Target: SCP2 domain-containing protein from a Gammaproteobacteria bacterium.

Target sequence: MDGKQVNKMADQRQAGTSYQLAQEIFVQGLAGDPANREFMGRHNRTIQFEIEGEPPFIVEVRDGRVAMREGVLADPDLGVKANPDVFRQVFRGLMSPGEAWMDDKWWVGGAFSDYVGTSWMMRLIKAGIRSRMQQIW

Starting minibinder sequence: SKKKKMKEVIINVPIYVGENGALDDEGEQYKDIKVEFEEDISNDEFFEKIKEKYREKYEEVKKEREENQ

Folding the sequences together gives this model.
Amino acid sequence: MDGKQVNKMADQRQAGTSYQLAQEIFVQGLAGDPANREFMGRHNRTIQFEIEGEPPFIVEVRDGRVAMREGVLADPDLGVKANPDVFRQVFRGLMSPGEAWMDDKWWVGGAFSDYVGTSWMMRLIKAGIRSRMQQIW
Amino acid sequence: SKKKKMKEVIINVPIYVGENGALDDEGEQYKDIKVEFEEDISNDEFFEKIKEKYREKYEEVKKEREENQ
Repeated sequence: MDGKQVNKMADQRQAGTSYQLAQEIFVQGLAGDPANREFMGRHNRTIQFEIEGEPPFIVEVRDGRVAMREGVLADPDLGVKANPDVFRQVFRGLMSPGEAWMDDKWWVGGAFSDYVGTSWMMRLIKAGIRSRMQQIW
Repeated sequence: SKKKKMKEVIINVPIYVGENGALDDEGEQYKDIKVEFEEDISNDEFFEKIKEKYREKYEEVKKEREENQ
């Protein structure tokens, strides 16, 4: 059966949006774990997420803290475009961000001057997932 | 500028090959990728070149992992 349909229903049942999953990973996981504080403090960056069929949202890492809001920035440092199923697979740790990118399952881009930001974002996502799993395990 | 310069950057990227995704796994490695580009490259082309080099390195790591099993 189509795993995309099951994942979409699960996201909606959990108060169901990619925004809420990102909030779980970045705010509860990443920012909620002191082990990530030094890494989070190294760079100030914004990530624009555009998820098909859902309101776009922004994740801002600044001075070791994370803030999120719905909306669109004109000049984010990085951007991600995905469907909800791919987003969920990545943010639940079922598919690495790099695999999603190189297999063209999601789009990643950003400012030219911040070309190392893709590596940073992959690390950020993985750190958040790892910390969140340790919290609920 | 009338003269186009080739530029080069090295980016250290996380490469993970395996079924566990982003969960704790010995399969995660950090590898350098070298990206060459013309100085006036567009953002979209630049990120595509990074992706190409990422893919090349990913396949290299995957092949090494299969050979060591």

All structures and binding outcomes here are computed predictions, not laboratory measurements.

## Step 1: G18 and I41

Does G18->N/I41->L give the binder better predicted affinity than the starting design, our first template?

Result: No, far poorer predicted affinity. Both positions lie in binder loops: G18 grazes target E99, while I41 rests against target F112. The variant cannot be placed reliably on the target, and neither replacement can be blamed alone.

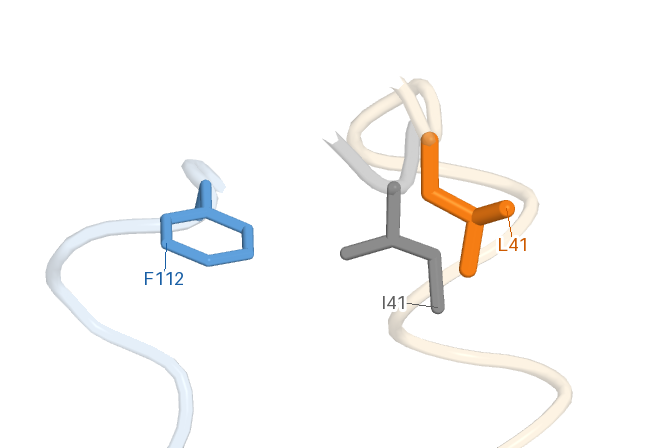
I41->L beside target F112, with the old side chain gray, the new one orange and the target blue. In every panel, a dashed line is a polar contact in that particular model; only those that persist from model to model count as bonds in the text.

## Step 2: N12 and Y30

Does N12->S/Y30->F strengthen predicted binding?

Result: No, predicted binding gets much weaker. In the template, N12 on the first strand makes a backbone hydrogen bond to target S119, and Y30 on the second lies against target R123. Serine is shorter and phenylalanine lacks the hydroxyl, but no dependable complex emerges to show which matters.

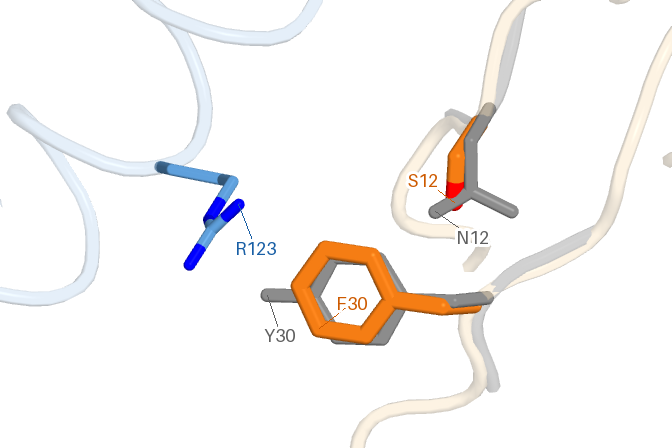
N12->S/Y30->F, with target R123.

## Step 3: F47

What is the predicted binding consequence of F47->W?

Result: Decline. On the binder's helix, F47 meets target G109, G110 and T118. Tryptophan hydrogen-bonds to the G110 backbone and extends to target S113, D114 and Y115. These added contacts do not explain the decline, and the template stays unchanged.

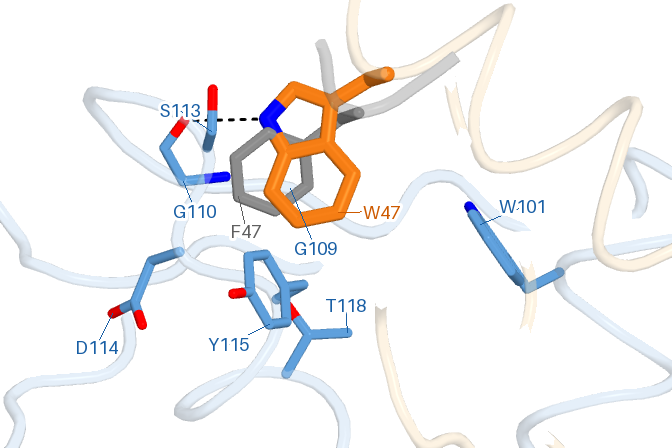
F47->W among target G109, G110, S113, D114, Y115 and T118.

## Step 4: Y16 and F47

Weaker or stronger in prediction: the binder with Y16->W/F47->W?

Result: Stronger predicted binding. On the binder's first strand, Y16 only skims target S96, E99 and K126, whereas the broader W16 ring settles against S96 and K126. Binder W47 again bonds to the target's G110 backbone, but now reaches L78 and V108.

Only position 16 distinguishes this variant from step 3, so W16 makes the difference between them, probably through fuller packing. Both replacements enter the template.

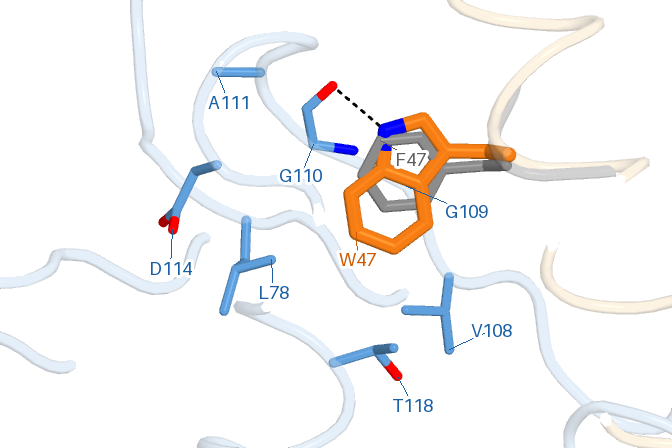
F47->W among target L78, V108, G109, G110 and T118.

## Step 5: D25

Does D25->N give better predicted affinity than the template has?

Result: No, about equal predicted affinity. Binder loop residue D25 forms salt bridges with target K126 and R130, while neutral asparagine offers a hydrogen bond to K126. The charge seems dispensable, perhaps because binder E28 pairs with the same residues. The template keeps D25.

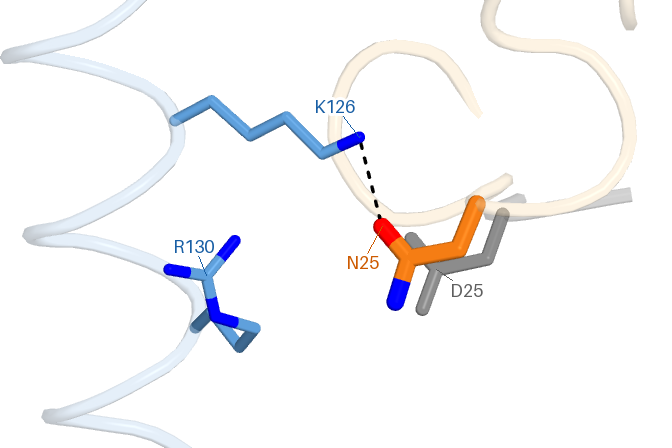
D25->N beside target K126 and R130.

## Step 6: A22 and Y58

Does A22->Q/Y58->W strengthen modelled binding?

Result: No, modelled binding gets far weaker. In the binder's loop, A22 leans on target K126, but glutamine merely brushes target G93. On the helix, W58 still covers target E99 and M102 and adds G98, yet loses tyrosine's hydrogen bond to E99. Binder Y54 also parts from G98. Either replacement could be responsible.

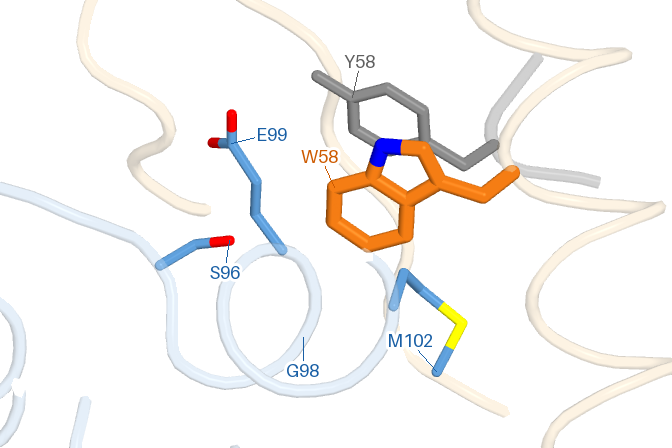
Y58->W near target S96, G98, E99 and M102.

## Step 7: F46

Which word describes the predicted effect of F46->W on binding?

Result: Decline, and a large one. F46 on the binder's helix nestles against the aromatic target residues F112 and Y115. With tryptophan there is no convincing bound arrangement, suggesting that this cluster cannot accommodate the larger ring.

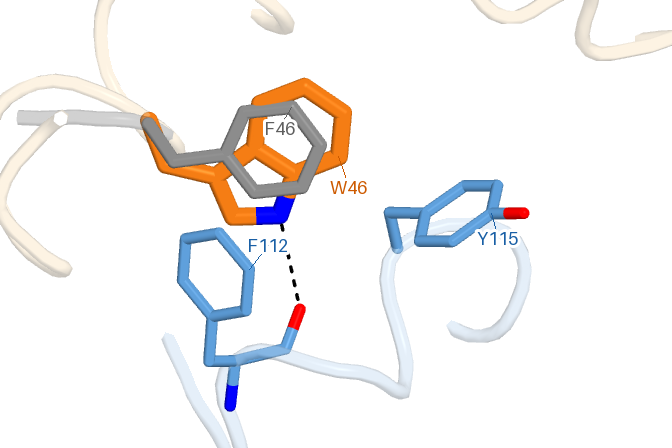
F46->W beside target F112 and Y115.

## Step 8: N20

Is binding expected to be weaker or stronger with N20->E?

Result: Much weaker, by prediction. Both residues at this binder loop position make only glancing contact with target G93, but nearby binder L23 loses its packing there. The added charge may unsettle the loop, though the contacts hardly explain so large a loss.

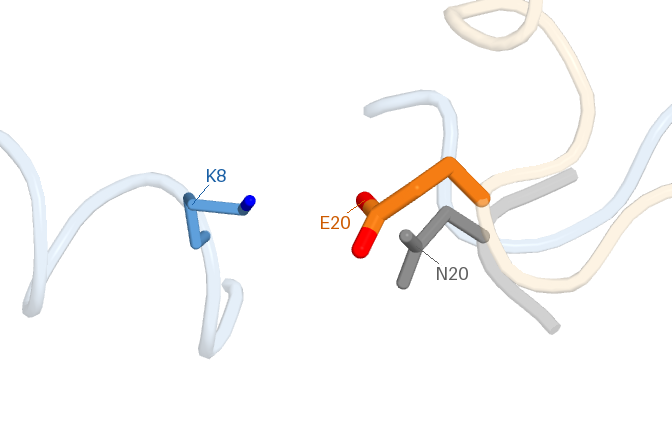
N20->E, with target K8.

## Step 9: W47

Does W47->L improve on the template's predicted affinity?

Result: No, far poorer predicted affinity. Binder W47 spans target L78, V108, G109, G110 and T118 and hydrogen-bonds to the G110 backbone. Leucine is hydrophobic too, but has neither a broad ring nor a side-chain donor, which may be why the variant finds no reliable placement.

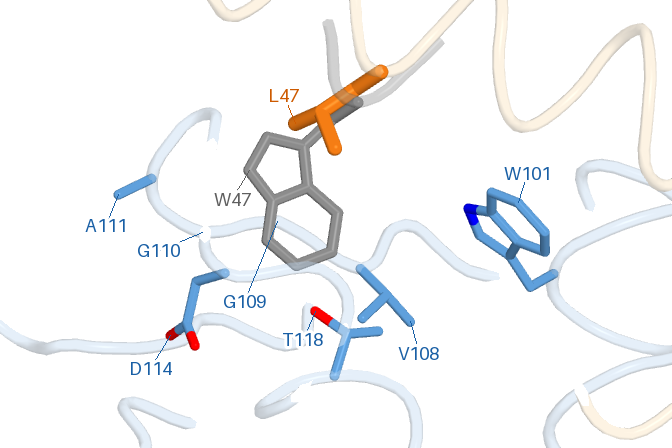
W47->L among target V108, G109, G110 and T118.

## Step 10: L23 and W47

Does L23->A/W47->F strengthen computed binding?

Result: No, computed binding gets weaker. Binder loop residue L23 sits against target G93, whereas alanine scarcely reaches G93 and M133. Binder F47 retains packing with target G110 and T118 but gives up L78, V108, G109 and the hydrogen bond. Both side chains shrink, and either loss could contribute.

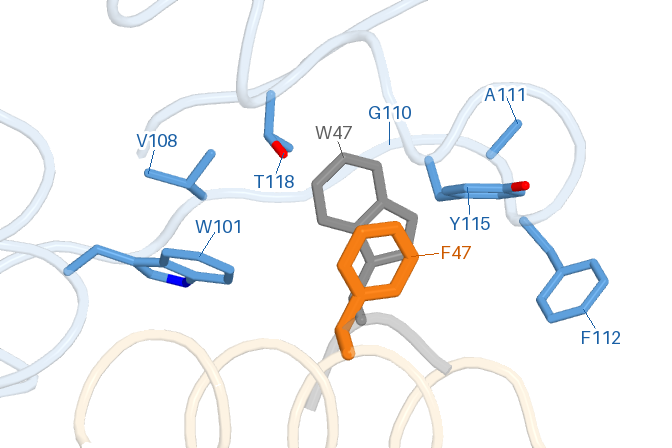
W47->F near target V108, G110, Y115 and T118.

## Step 11: N43 and W47

What does the prediction give for binding with N43->M/W47->F?

Result: Decline, by a wide margin. N43 on the binder's helix hydrogen-bonds to the target backbone at G110 and F112. Methionine lacks its amide, phenylalanine lacks the W47 donor, and the variant has no trustworthy bound structure. Losing these polar anchors together is a plausible cause.

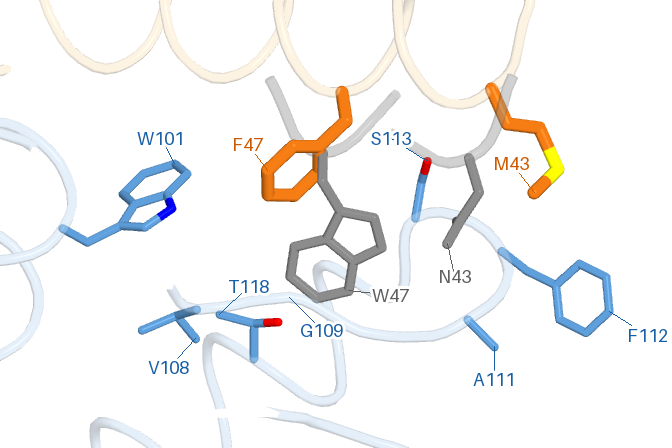
N43->M/W47->F near target V108, G109, F112 and T118.

## Step 12: Y54

Weaker or stronger in the model: the binder with Y54->V?

Result: Far weaker modelled binding. From the binder's helix, Y54 reaches target G98, W101, M102 and M122. Valine is probably too short to cover this largely hydrophobic patch, and it suits helices less well. How the variant would sit remains uncertain.

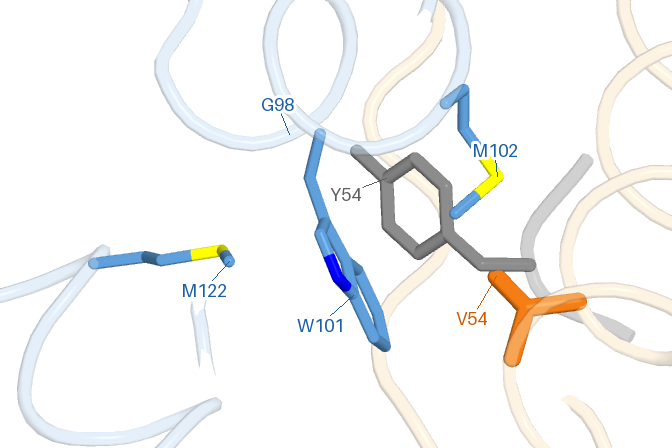
Y54->V among target G98, W101, M102 and M122.

## Step 13: E28

Does E28->Q give better expected affinity than the template has?

Result: No, much poorer expected affinity. E28 on the binder's second strand forms salt bridges with target K126 and R130. Glutamine touches and hydrogen-bonds to K126 but makes neither bridge. Because the two side chains are so similar in shape, charge appears to matter here, unlike at binder position 25.

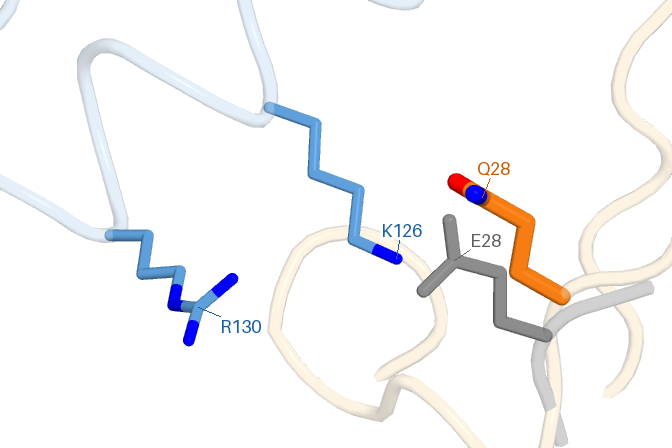
E28->Q beside target K126 and R130.

## Step 14: V17 and W47

Does V17->T/W47->F strengthen predicted binding?

Result: No, predicted binding gets weaker. Binder loop position 17 loses its faint contact with target E99. Binder F47 keeps most of tryptophan's packing but loses target V108 and the G110 hydrogen bond, while binder Y54 leaves target W101. This fits a preference for W47 in this template, although the effect of T17 cannot be separated.

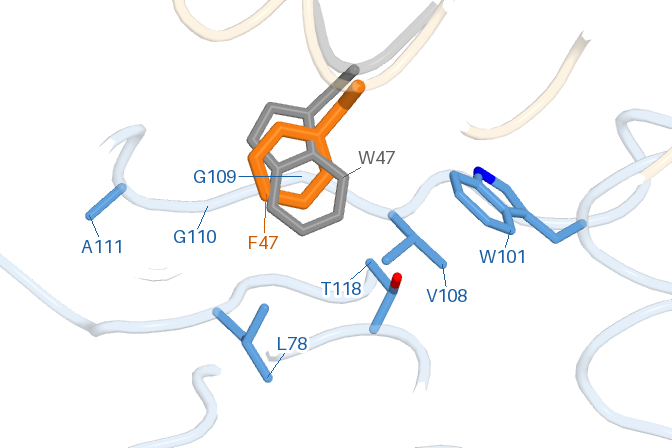
W47->F among target L78, W101, V108, G109, G110 and T118.

## Step 15: A22

Which word sums up the predicted binding consequence of A22->F?

Result: Improvement, and a large one. In the binder's loop, A22 reaches only target K126. Phenylalanine spreads across target G93, M95, S96, P97, K126 and I129, with a backbone hydrogen bond to K126. Binder W16 also gains target P97, and binder L23 gains target I129 and M133.

The ring probably fills a mostly nonpolar patch that alanine leaves open and that glutamine, in step 6, does not engage. F22 joins the template.

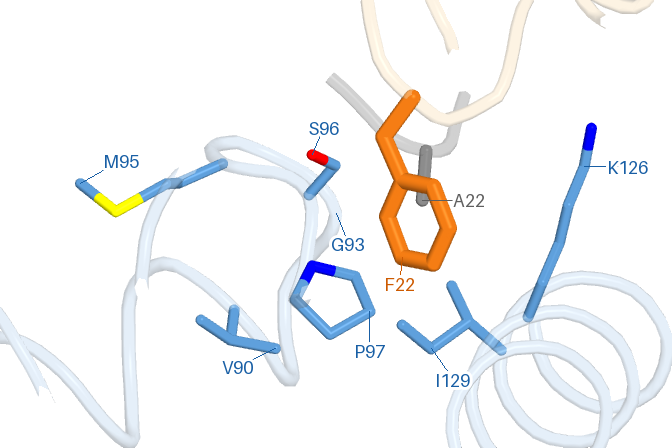
A22->F among target G93, M95, S96, P97, K126 and I129.

## Step 16: Y30 and R55

Is binding predicted to be weaker or stronger with Y30->F/R55->N?

Result: Far weaker predicted binding. R55 on the binder's helix lies along target M102, hydrogen-bonds to its backbone and forms a salt bridge with target D104. Short, neutral asparagine is unlikely to do all this. Binder Y30, against target R123, also loses its hydroxyl, as in step 2. No reliable complex results, and the two effects remain entangled.

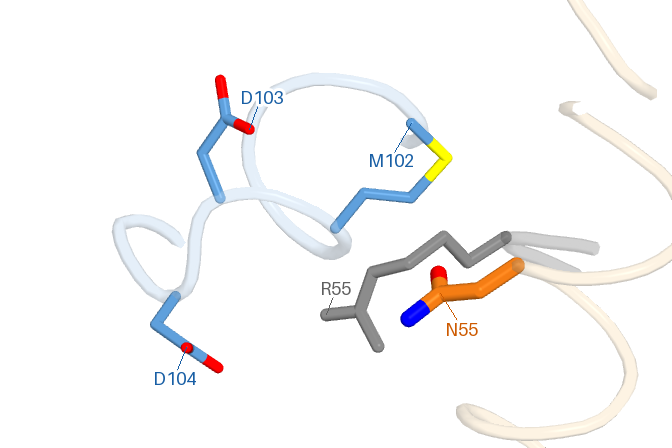
R55->N beside target M102, D103 and D104.

## Step 17: K51

Does K51->N give better computed affinity than the template has?

Result: No, far poorer computed affinity. K51 on the binder's helix runs along target W101 and M102 and pairs its charge with D104. Asparagine instead hydrogen-bonds to target W101 and the V108 backbone and touches W107. Among other shifts, binder F22 loses target M95 and its bond to K126. The new contacts apparently cannot replace lysine's reach and charge.

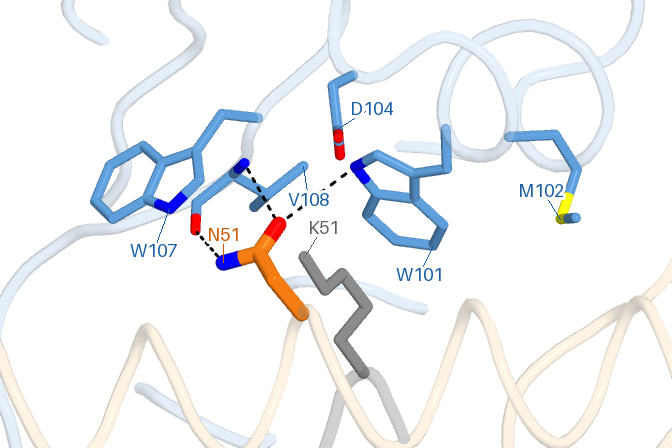
K51->N among target W101, M102, D104, W107 and V108.

## Step 18: W16

Does W16->Y strengthen modelled binding?

Result: No, modelled binding gets much weaker. Binder W16 covers target S96, P97, M122 and K126, while tyrosine keeps only S96 and K126. Binder F22 also loses target M95, and binder R55 its salt bridge with target D104. This single replacement supports the inference from step 4 that the larger ring fits better.

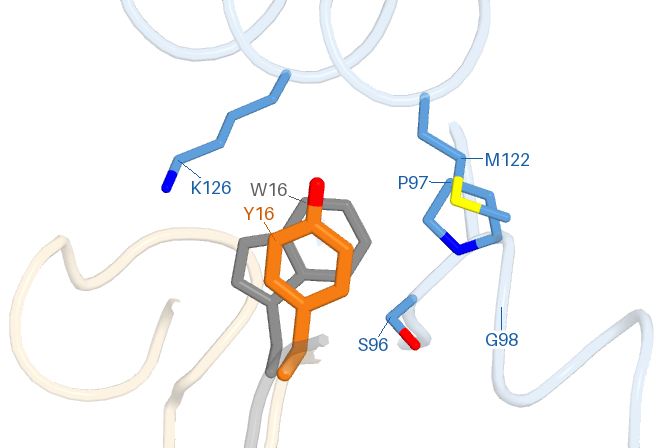
W16->Y among target S96, P97, M122 and K126.

## The final design

The best design carries Y16->W/A22->F/F47->W and is predicted to bind far better than the start, with a confidently modelled interface.

Final sequence: SKKKKMKEVIINVPIWVGENGFLDDEGEQYKDIKVEFEEDISNDEFWEKIKEKYREKYEEVKKEREENQ

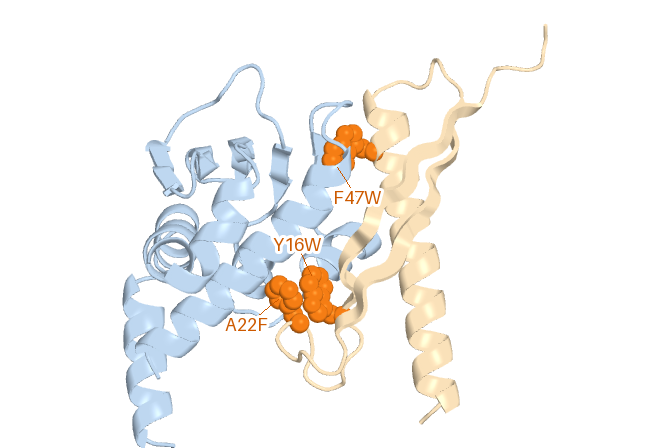
The final complex, with the target pale blue, the binder pale orange and the side chains from Y16->W/A22->F/F47->W as orange spheres.

## What this target wants

The predictions favor broad aromatic side chains at binder positions 16 and 22, with tryptophan and phenylalanine covering the surface around target S96, P97 and K126. On the binder's helix, they favor F46 against target F112 and Y115, and Y54 against target W101, M102 and M122. Binder W47, bonded to the target's G110 backbone, does far better than leucine. Its advantage over phenylalanine is less certain: it does worse when introduced alone, and every reversal includes another replacement.

The predictions also favor particular charges: acidic binder E28 facing target K126, and long, basic binder K51 facing target D104. The charge on binder D25 appears optional. Binder N43, R55 and Y58 supply hydrogen bonds that look worth keeping, although that evidence comes only from paired replacements.

The changes to avoid in the binder, by these predictions, are shrinking W16 or Y54, putting leucine at 47, enlarging F46, neutralizing E28, exchanging K51 for a short neutral residue and placing glutamate at 20. Added bulk seems to help where there is open surface to cover, but extra contacts alone do not guarantee better predicted binding.